# A minibinder on the surface of orotate phosphoribosyltransferase

The surface we are looking at is largely hydrophobic. A helix rich in methionine runs along one side, strands and proline-bearing loops form the other, and polar side chains dot the rim. It belongs to our target, an orotate phosphoribosyltransferase from the Bacteroidota/Chlorobiota group, and our binder is a helical protein of 69 residues.

Here is the target: MKIEGKSAIIDKSAEDVYQFLSNFNHYEQLMPEQITNWNSDEKSCSFTIQGMASIQLAFGNNEPYKKVELLPVGKAPFSFSLHANLTEMGTSTKVTVYLDADLNPMLAMMAKRPMENLVNVMAENLKKALD

And here is the starting binder: DDDDEDAMYIAGVVAELASDIQEELGDDVDDLEEFFERWRRRNPRRYRRIPRRARRRIRRLLRRYRRRQ

Here is the predicted structure of the unmutated complex.
């Protein structure tokens, strides 16, 4: 299952956006407001979804100035990855956030709208944070 | 937005059910409503924290999948 969010245009270079996204301490402000129990350092974070499931993330295979990949670490409720793709457009950067998830097909249908919300909110909040 | 808040409660329930299904014998599930009712009985405090609007949306989604089976 792959969910791609709406692109955001950020008035920063791809290098600046990438550096911002390379530190998990910057991610709390990017998440939907309903994330609870946030904890982070530069290389990882943990949080809880509405007081239910807990998630820990770390970086996967990042591509400098082009892509950031977030992977679950430790115990996770299902296999997934979050990605931010960066495309430099003159003096601005287009950012698209997407999610890949391996879910039971019935759960995937229930999860579609929540996952669309997540990837859209992250892109919107990234724009707000850097503009 | 109300949709954003409801979505995150649905996401939490999805994650809880996915974890329960994975622990039980992998991903092969025929009755998602059964797993939800089991989760609700084992987690009454978490269930009660879900707003009534979000509970109604979750139940509508579960009924939709039951009709498809």
């Amino acid at each position: 299952m792959k969910i791609e969010g709406k692109s955001a245009i950020i008035d920063k270079s791809a290098e600046d956006v990438y550096q911002f996204l390379s530190n998990f301490n910057h991610y709390e402000q990017l998440m939907p407001e309903q994330i609870t129990n946030w904890n982070s350092d530069e290389k990882s974070c943990s949080f809880t979804i509405q007081g239910m499931a807990s998630i820990q993330l770390a970086f996967g295979n990042n591509e400098p100035y082009k892509k950031v990949e977030l992977l679950p670490v430790g115990k996770a409720p299902f296999s997934f990855s979050l990605h931010a793709n960066l495309t430099e457009m003159g003096t601005s950067t287009k950012v698209t956030v997407y999610l890949d998830a391996d879910l039971n097909p019935m759960l995937a249908m229930m999860a579609k709208r929540p996952m669309e919300n997540l990837v859209n909110v992250m892109a919107e909040n990234l724009k707000k944070a850097l503009d | 937005d109300d949709d954003d808040e409801d979505a995150m409660y649905i996401a939490g329930v999805v994650a809880e059910l996915a974890s329960d299904i994975q622990e039980e014998l992998g991903d092969d599930v025929d009755d998602l409503e059964e797993f939800f009712e089991r989760w609700r009985r084992r987690n009454p405090r978490r269930y009660r924290r879900i707003p009534r609007r979000a509970r109604r949306r979750i139940r509508r989604l579960l009924r939709r999948y039951r009709r498809r089976q």

All the structures and binding effects we discuss are computed by a model, not measured. Every mutation is in the binder, and the residues it contacts are the target's. Each variant is built on the current lead, the best design so far, and compared with it.

## The middle of the first helix

We begin with Ala7Leu and Ala15Phe. The two alanines rest on target prolines, Pro114 and Pro77 respectively. This variant is predicted to bind more tightly and becomes the current lead. Leu7 adds contacts with Arg113 and Asn117, while Phe15 reaches a pocket lined by Ile49, Ala53, Ile55, Pro77, Phe78 and Phe80. Both probably cover surface that a methyl group leaves open, though we cannot divide the credit.

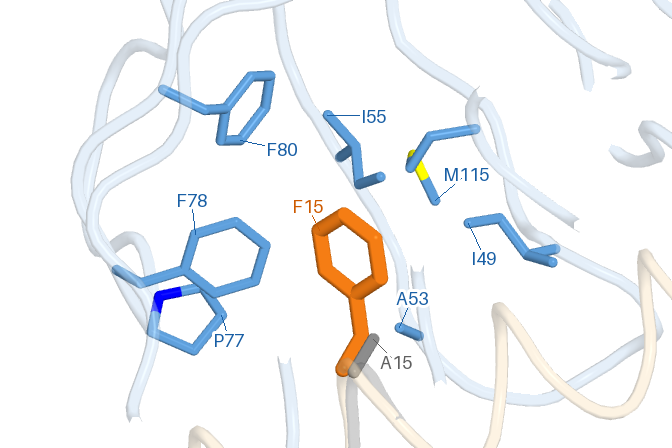
Ala15Phe among target Ile49, Ala53, Ile55, Pro77, Phe78 and Phe80, with the old side chain gray, the new one orange and the target's residues blue. Here and below, any dashes link polar atoms that lie close in one sampled model; the discussion ignores those that don't recur across predictions.

Next comes Ala11Leu, where the alanine only grazes the target's Ile49, Pro114 and Met115. We get what is expected to be a stronger binder, and we keep it. Leucine packs against all three, so this lone mutation likely works by filling a hydrophobic gap.

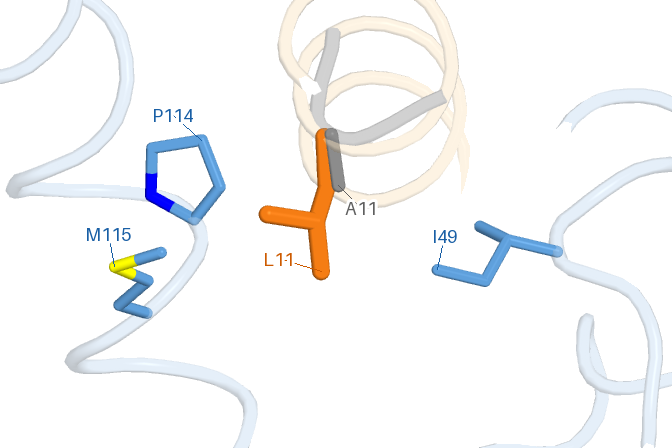
Ala11Leu beside target Ile49, Pro114 and Met115.

## The two ends of the interface

Now take Asp3Glu with Asp4Met. The binder's Asp3 forms a salt bridge with target Arg113, and Asp4 just brushes Gln34 and Asn117. Predicted binding is essentially unchanged, so the current lead stays. Glu3 keeps the bridge and Met4 reaches Val121, a contact that seems to offer little.

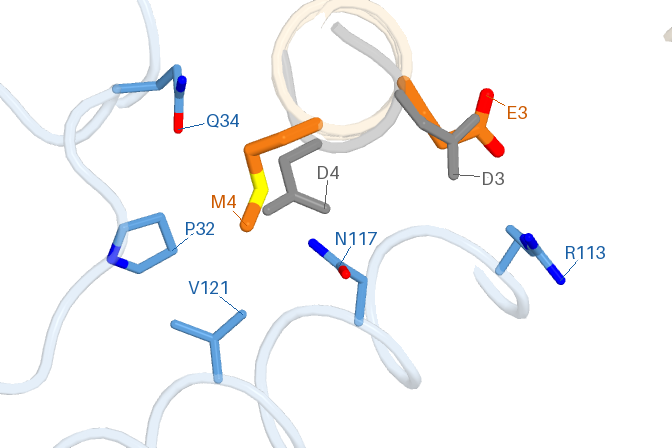
Asp4Met and Asp3Glu near target Gln34, Arg113, Asn117 and Val121.

Farther along, we try Ala18Val and Leu32Lys. The alanine sits against the target's Pro77 and Phe78, the leucine against Met106 and Leu107. This pair is predicted to bind far more weakly and is dropped. The model cannot place the binder with confidence, so we have no new contacts to read. A branched valine might crowd its site, or lysine's charge might suit hydrophobic neighbors poorly.

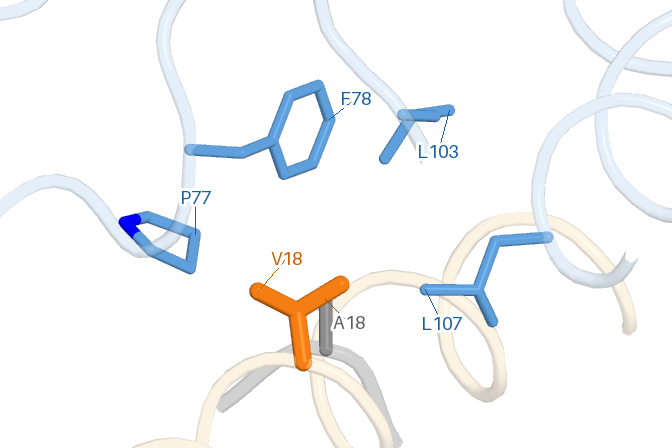
Ala18Val with target Pro77, Phe78, Leu103 and Leu107.

Another variant combines Ser19Glu, at a serine that skims target Pro77, with Leu32Tyr, again at the leucine on Met106 and Leu107. It is expected to be a stronger binder and takes over as the current lead. Glu19 still hardly meets Pro77, but Tyr32 packs against Asn104 and Met106 and hydrogen-bonds to Asn104. A ring with a polar tip plausibly suits this mixed surface, although the tyrosine is not tested alone.

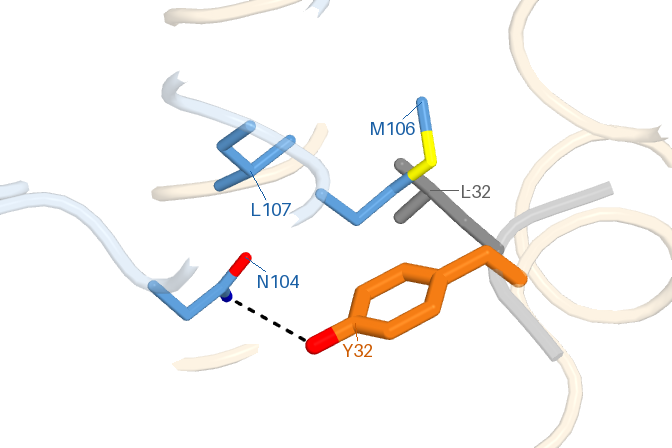
Leu32Tyr beside target Asn104, Met106 and Leu107.

What about Phe15Asp with Ile21Phe? The phenylalanine fills the pocket around target Ile49 and Phe78, while the isoleucine lies at the fringe of Asn104 and Leu107. The prediction is much weaker binding, and we leave both behind. Phe21 picks up Asn104, Met106 and Leu107, but Asp15 retains only Pro77. Emptying a hydrophobic pocket and putting a charge beside it probably outweighs any gain.

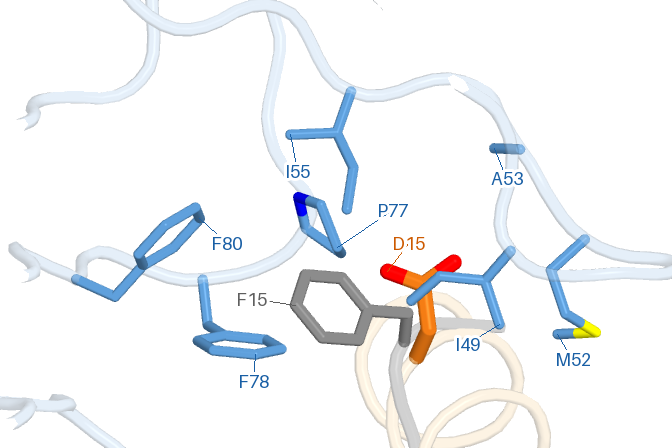
Phe15Asp at the target pocket of Ile49, Ala53, Ile55, Pro77, Phe78 and Phe80.

Asp3Glu returns, this time with Leu25Gly. The aspartate pairs with target Arg113, and the leucine, in a binder loop, has no lasting contact with the target. This variant is predicted to bind much more tightly, making it the current lead. Glu3 keeps the bridge and Gly25 makes no steady contact either. Elsewhere, the binder's Glu5 gains a backbone hydrogen bond with target Gln50, Met8 meets Gln50, and Tyr9 meets Met52. Glycine may ease the turn between helices, but the contacts at the mutated sites do not explain so large a gain.

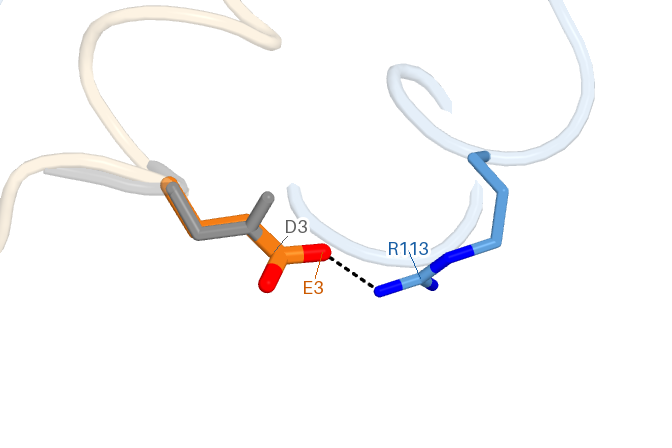
Asp3Glu next to target Arg113.

## The first helix's opening turns and the helices alongside

Consider Glu5Asp and Leu7Tyr. Glu5 has that backbone hydrogen bond with target Gln50, and Leu7 lies across Arg113, Pro114 and Asn117. The result is expected to be a weaker binder, so we set it aside. Asp5 hydrogen-bonds to Gln34 instead, and Tyr7 keeps leucine's partners. The binder's Met8 loses Gln50 and Tyr9 loses Met52, perhaps because the helix sits a little differently.

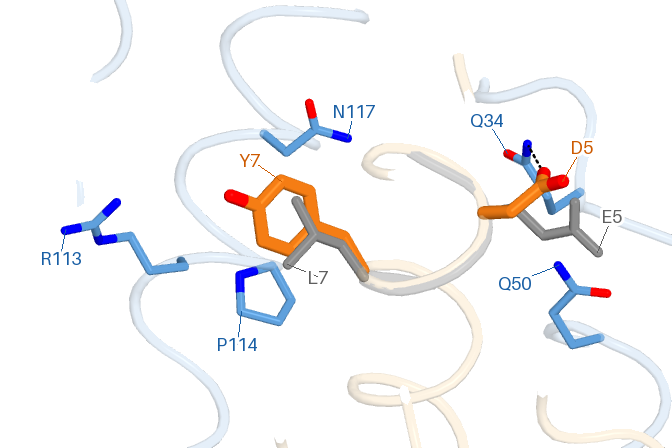
Leu7Tyr and Glu5Asp with target Gln34, Gln50, Arg113, Pro114 and Asn117.

We turn to Asp4Ala and Gly12Ala. Both old residues make only glancing contact, Asp4 with the target's Gln34 and Asn117, and Gly12 with Ile49, Met52 and Ala53. The variant is predicted to bind about as tightly as the current lead, which we retain. Ala4 stays peripheral and Ala12 packs against Ile49 and Met52. However, the binder's Val13 and Glu16 lose Met52, and Glu16 loses its hydrogen bond to the Ala53 backbone, so gains and losses may cancel.

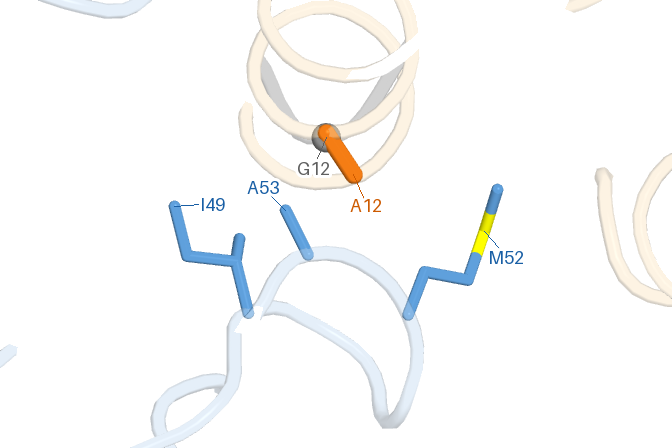
Gly12Ala beside target Ile49, Met52 and Ala53.

With Glu3Lys and Tyr32His, we change the salt-bridge partner of target Arg113 and the ring that meets Asn104 and Met106. Binding is predicted to be weaker, and neither mutation is kept. Lys3 finds no steady partner, as we might expect of a positive charge near arginine. His32 holds Met106 but lacks the hydrogen bond to Asn104. Either loss could be responsible.

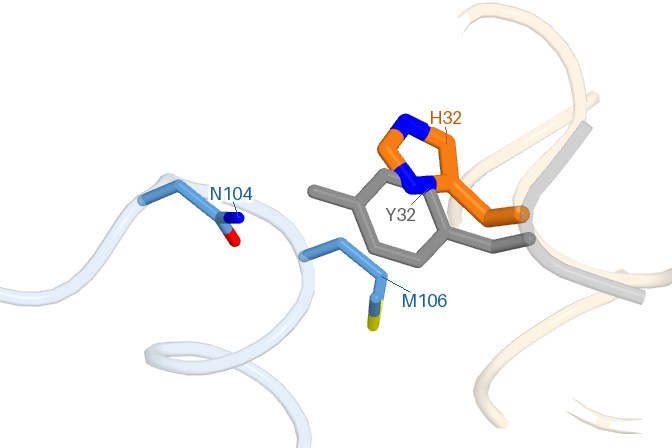
Tyr32His near target Asn104 and Met106.

Then we have Leu7Ala and Tyr65Arg. Leu7 covers the target's Arg113, Pro114 and Asn117, while Tyr65, on the binder's fourth helix, covers Pro105, Met106 and Met109. We expect a much weaker binder here, and the current lead stands. Ala7 lets go of Arg113 and Arg65 lets go of Pro105. Both changes likely reduce nonpolar packing along the target helix.

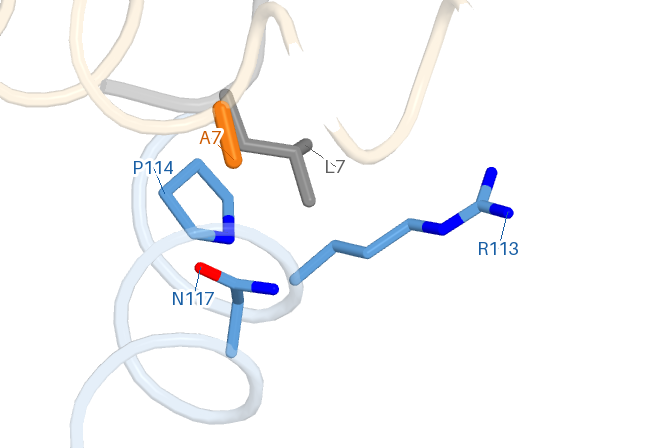
Leu7Ala against target Arg113, Pro114 and Asn117.

Now Asp4Met appears alone, replacing the aspartate at the edge of target Gln34 and Asn117. Predicted binding hardly moves, and we do not adopt it. This time the methionine only brushes Asn117. Aspartate, alanine and methionine have all given similar results, which suggests that this position contributes little.

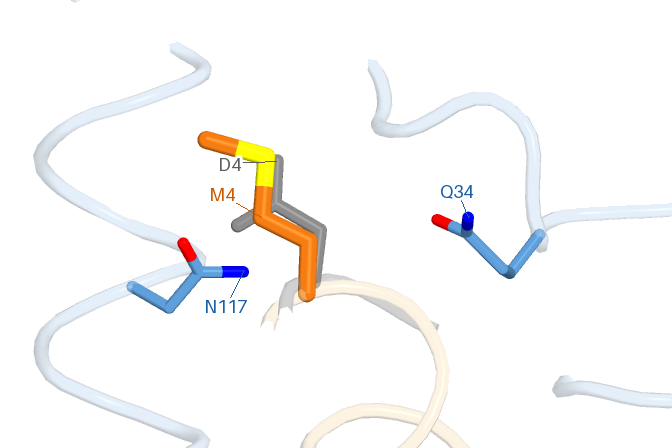
Asp4Met near target Gln34 and Asn117.

The next pair is Met8Ala and Glu19Asp. Met8 spans the target's Pro32, Gln34, Ile35 and Gln50, whereas Glu19 scarcely reaches Pro77. This variant is predicted to bind more weakly and is discarded. Asp19 remains marginal, but Ala8 gives up Pro32 and Ile35, and the binder's Glu3 loses its salt bridge. The missing methionine is the likelier cause, since it supplies the reach to those nonpolar neighbors.

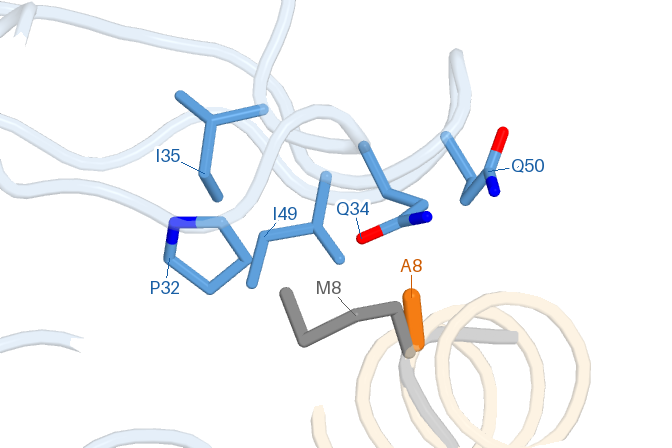
Met8Ala with target Pro32, Gln34, Ile35 and Gln50.

Leu7Met comes with Arg46Tyr. The leucine contacts target Arg113, Pro114 and Asn117, and the arginine, on the binder's third helix, leans on Met52. A far weaker binder is expected, so we keep the current lead. Both new side chains retain the old partners, which leaves the drop largely unexplained. One possible clue is that the binder's Val13 loses Met52 and Glu16 loses its hydrogen bond to Ala53.

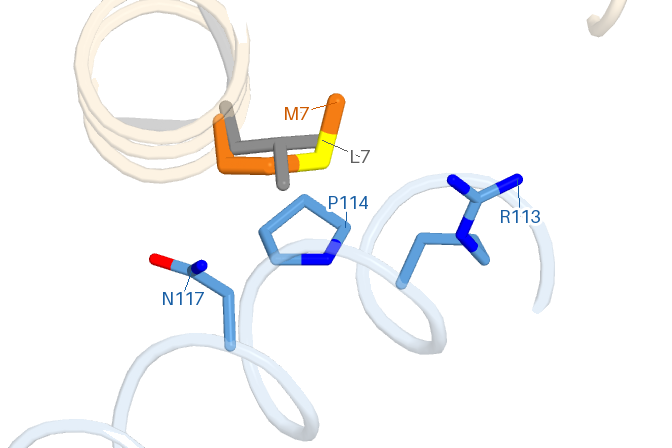
Leu7Met beside target Arg113, Pro114 and Asn117.

## The hydrophobic center and its border

Here we try Leu11Gln and Ala18Glu. Leu11 nestles among the target's Ile49, Pro114 and Met115, and Ala18 rests on Pro77 and Phe78. Together they are predicted to bind much more weakly, and both are left out. Gln11 keeps the same neighbors, while Glu18 meets Phe78, Leu103, Asn104 and Leu107 and hydrogen-bonds to the Asn104 backbone. Burying polar groups among hydrophobic side chains probably costs more than that bond repays.

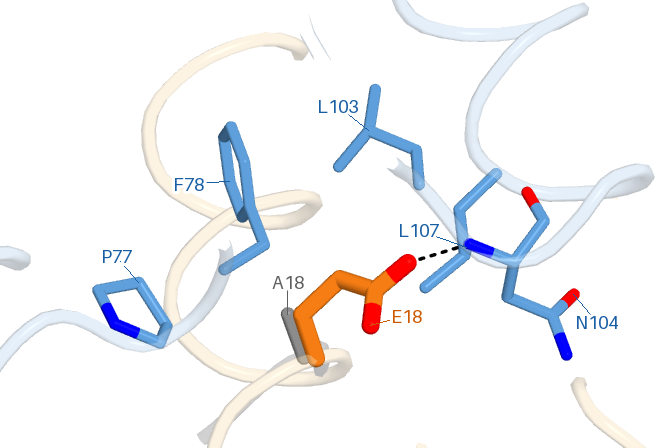
Ala18Glu among target Pro77, Phe78, Leu103, Asn104 and Leu107.

Now for Tyr9Val and Phe15Thr. The tyrosine lies on target Gln50 and Met52, and the phenylalanine occupies the central pocket. Again the prediction is a far weaker binder, and the current lead holds. Val9 loses Met52, and Thr15 reaches only Pro77 and Phe78. As with aspartate, a short residue at position 15 leaves the pocket mostly empty, which likely contributes.

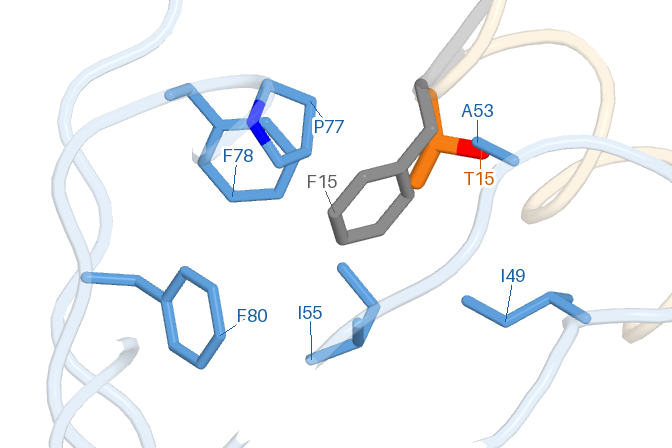
Phe15Thr at target Ile49, Ala53, Ile55, Pro77, Phe78 and Phe80.

We also try Tyr32Trp with Leu62Met. Both old side chains touch target Met106, and the tyrosine hydrogen-bonds to Asn104. This variant is predicted to bind more tightly and becomes the current lead. Met62 stays on Met106, while Trp32 gives up the hydrogen bond and spreads over Asn104, Met106 and Leu107. Broad coverage may matter more than that bond, though Met62 could share the credit.

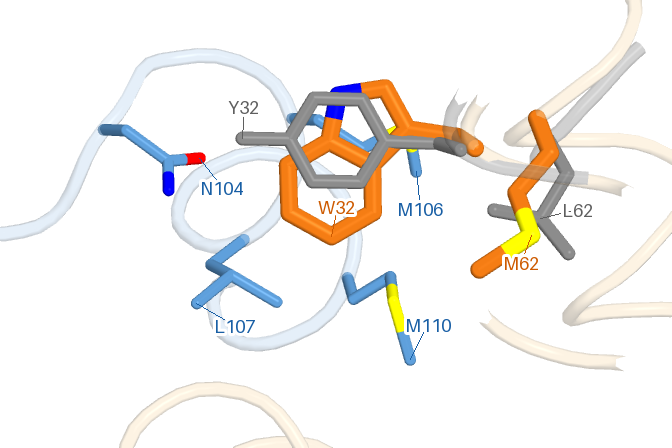
Tyr32Trp and Leu62Met near target Asn104, Met106, Leu107 and Met110.

## The interface as a whole

That variant is our best overall, and it is expected to be a much stronger binder than the starting design. It carries Asp3Glu, Ala7Leu, Ala11Leu, Ala15Phe, Ser19Glu, Leu25Gly, Leu32Trp and Leu62Met, and its interface is modelled with confidence.

Here is its sequence: DDEDEDLMYILGVVFELAEDIQEEGGDDVDDWEEFFERWRRRNPRRYRRIPRRARRRIRRLMRRYRRRQ

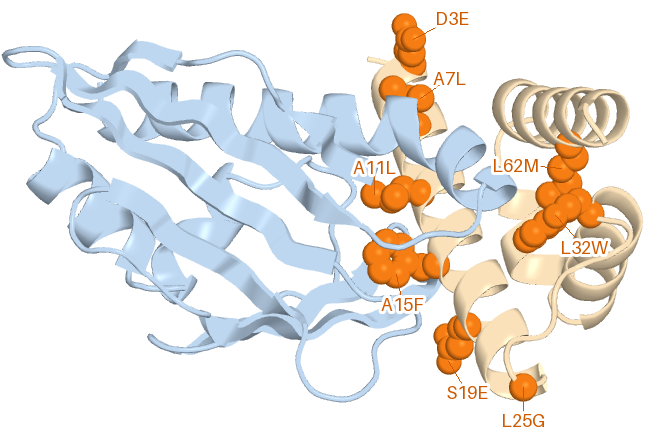
The final complex, with the target pale blue, the binder pale orange and the side chains that differ from the start as orange spheres.

So what does this target want? The predictions favor a continuous hydrophobic face on the binder's first helix: leucine at 7 over target Pro114, methionine at 8 toward Pro32, leucine at 11 between Ile49 and Met115, and phenylalanine at 15 in the pocket by Phe78 and Phe80. Alongside, they favor a large aromatic at binder position 32, with Met62 and Tyr65 also covering target Met106. An acid at binder position 3 suits target Arg113, glycine at 25 accompanies a large predicted gain, and position 4 appears tolerant.

Most of this evidence comes from paired mutations, so the warnings are tentative too. The predictions argue against shrinking the binder's side chains at 7, 8 or 15, enlarging Ala18, putting polar groups at 11 or 15, and placing positive charges at 3, 32 or 65.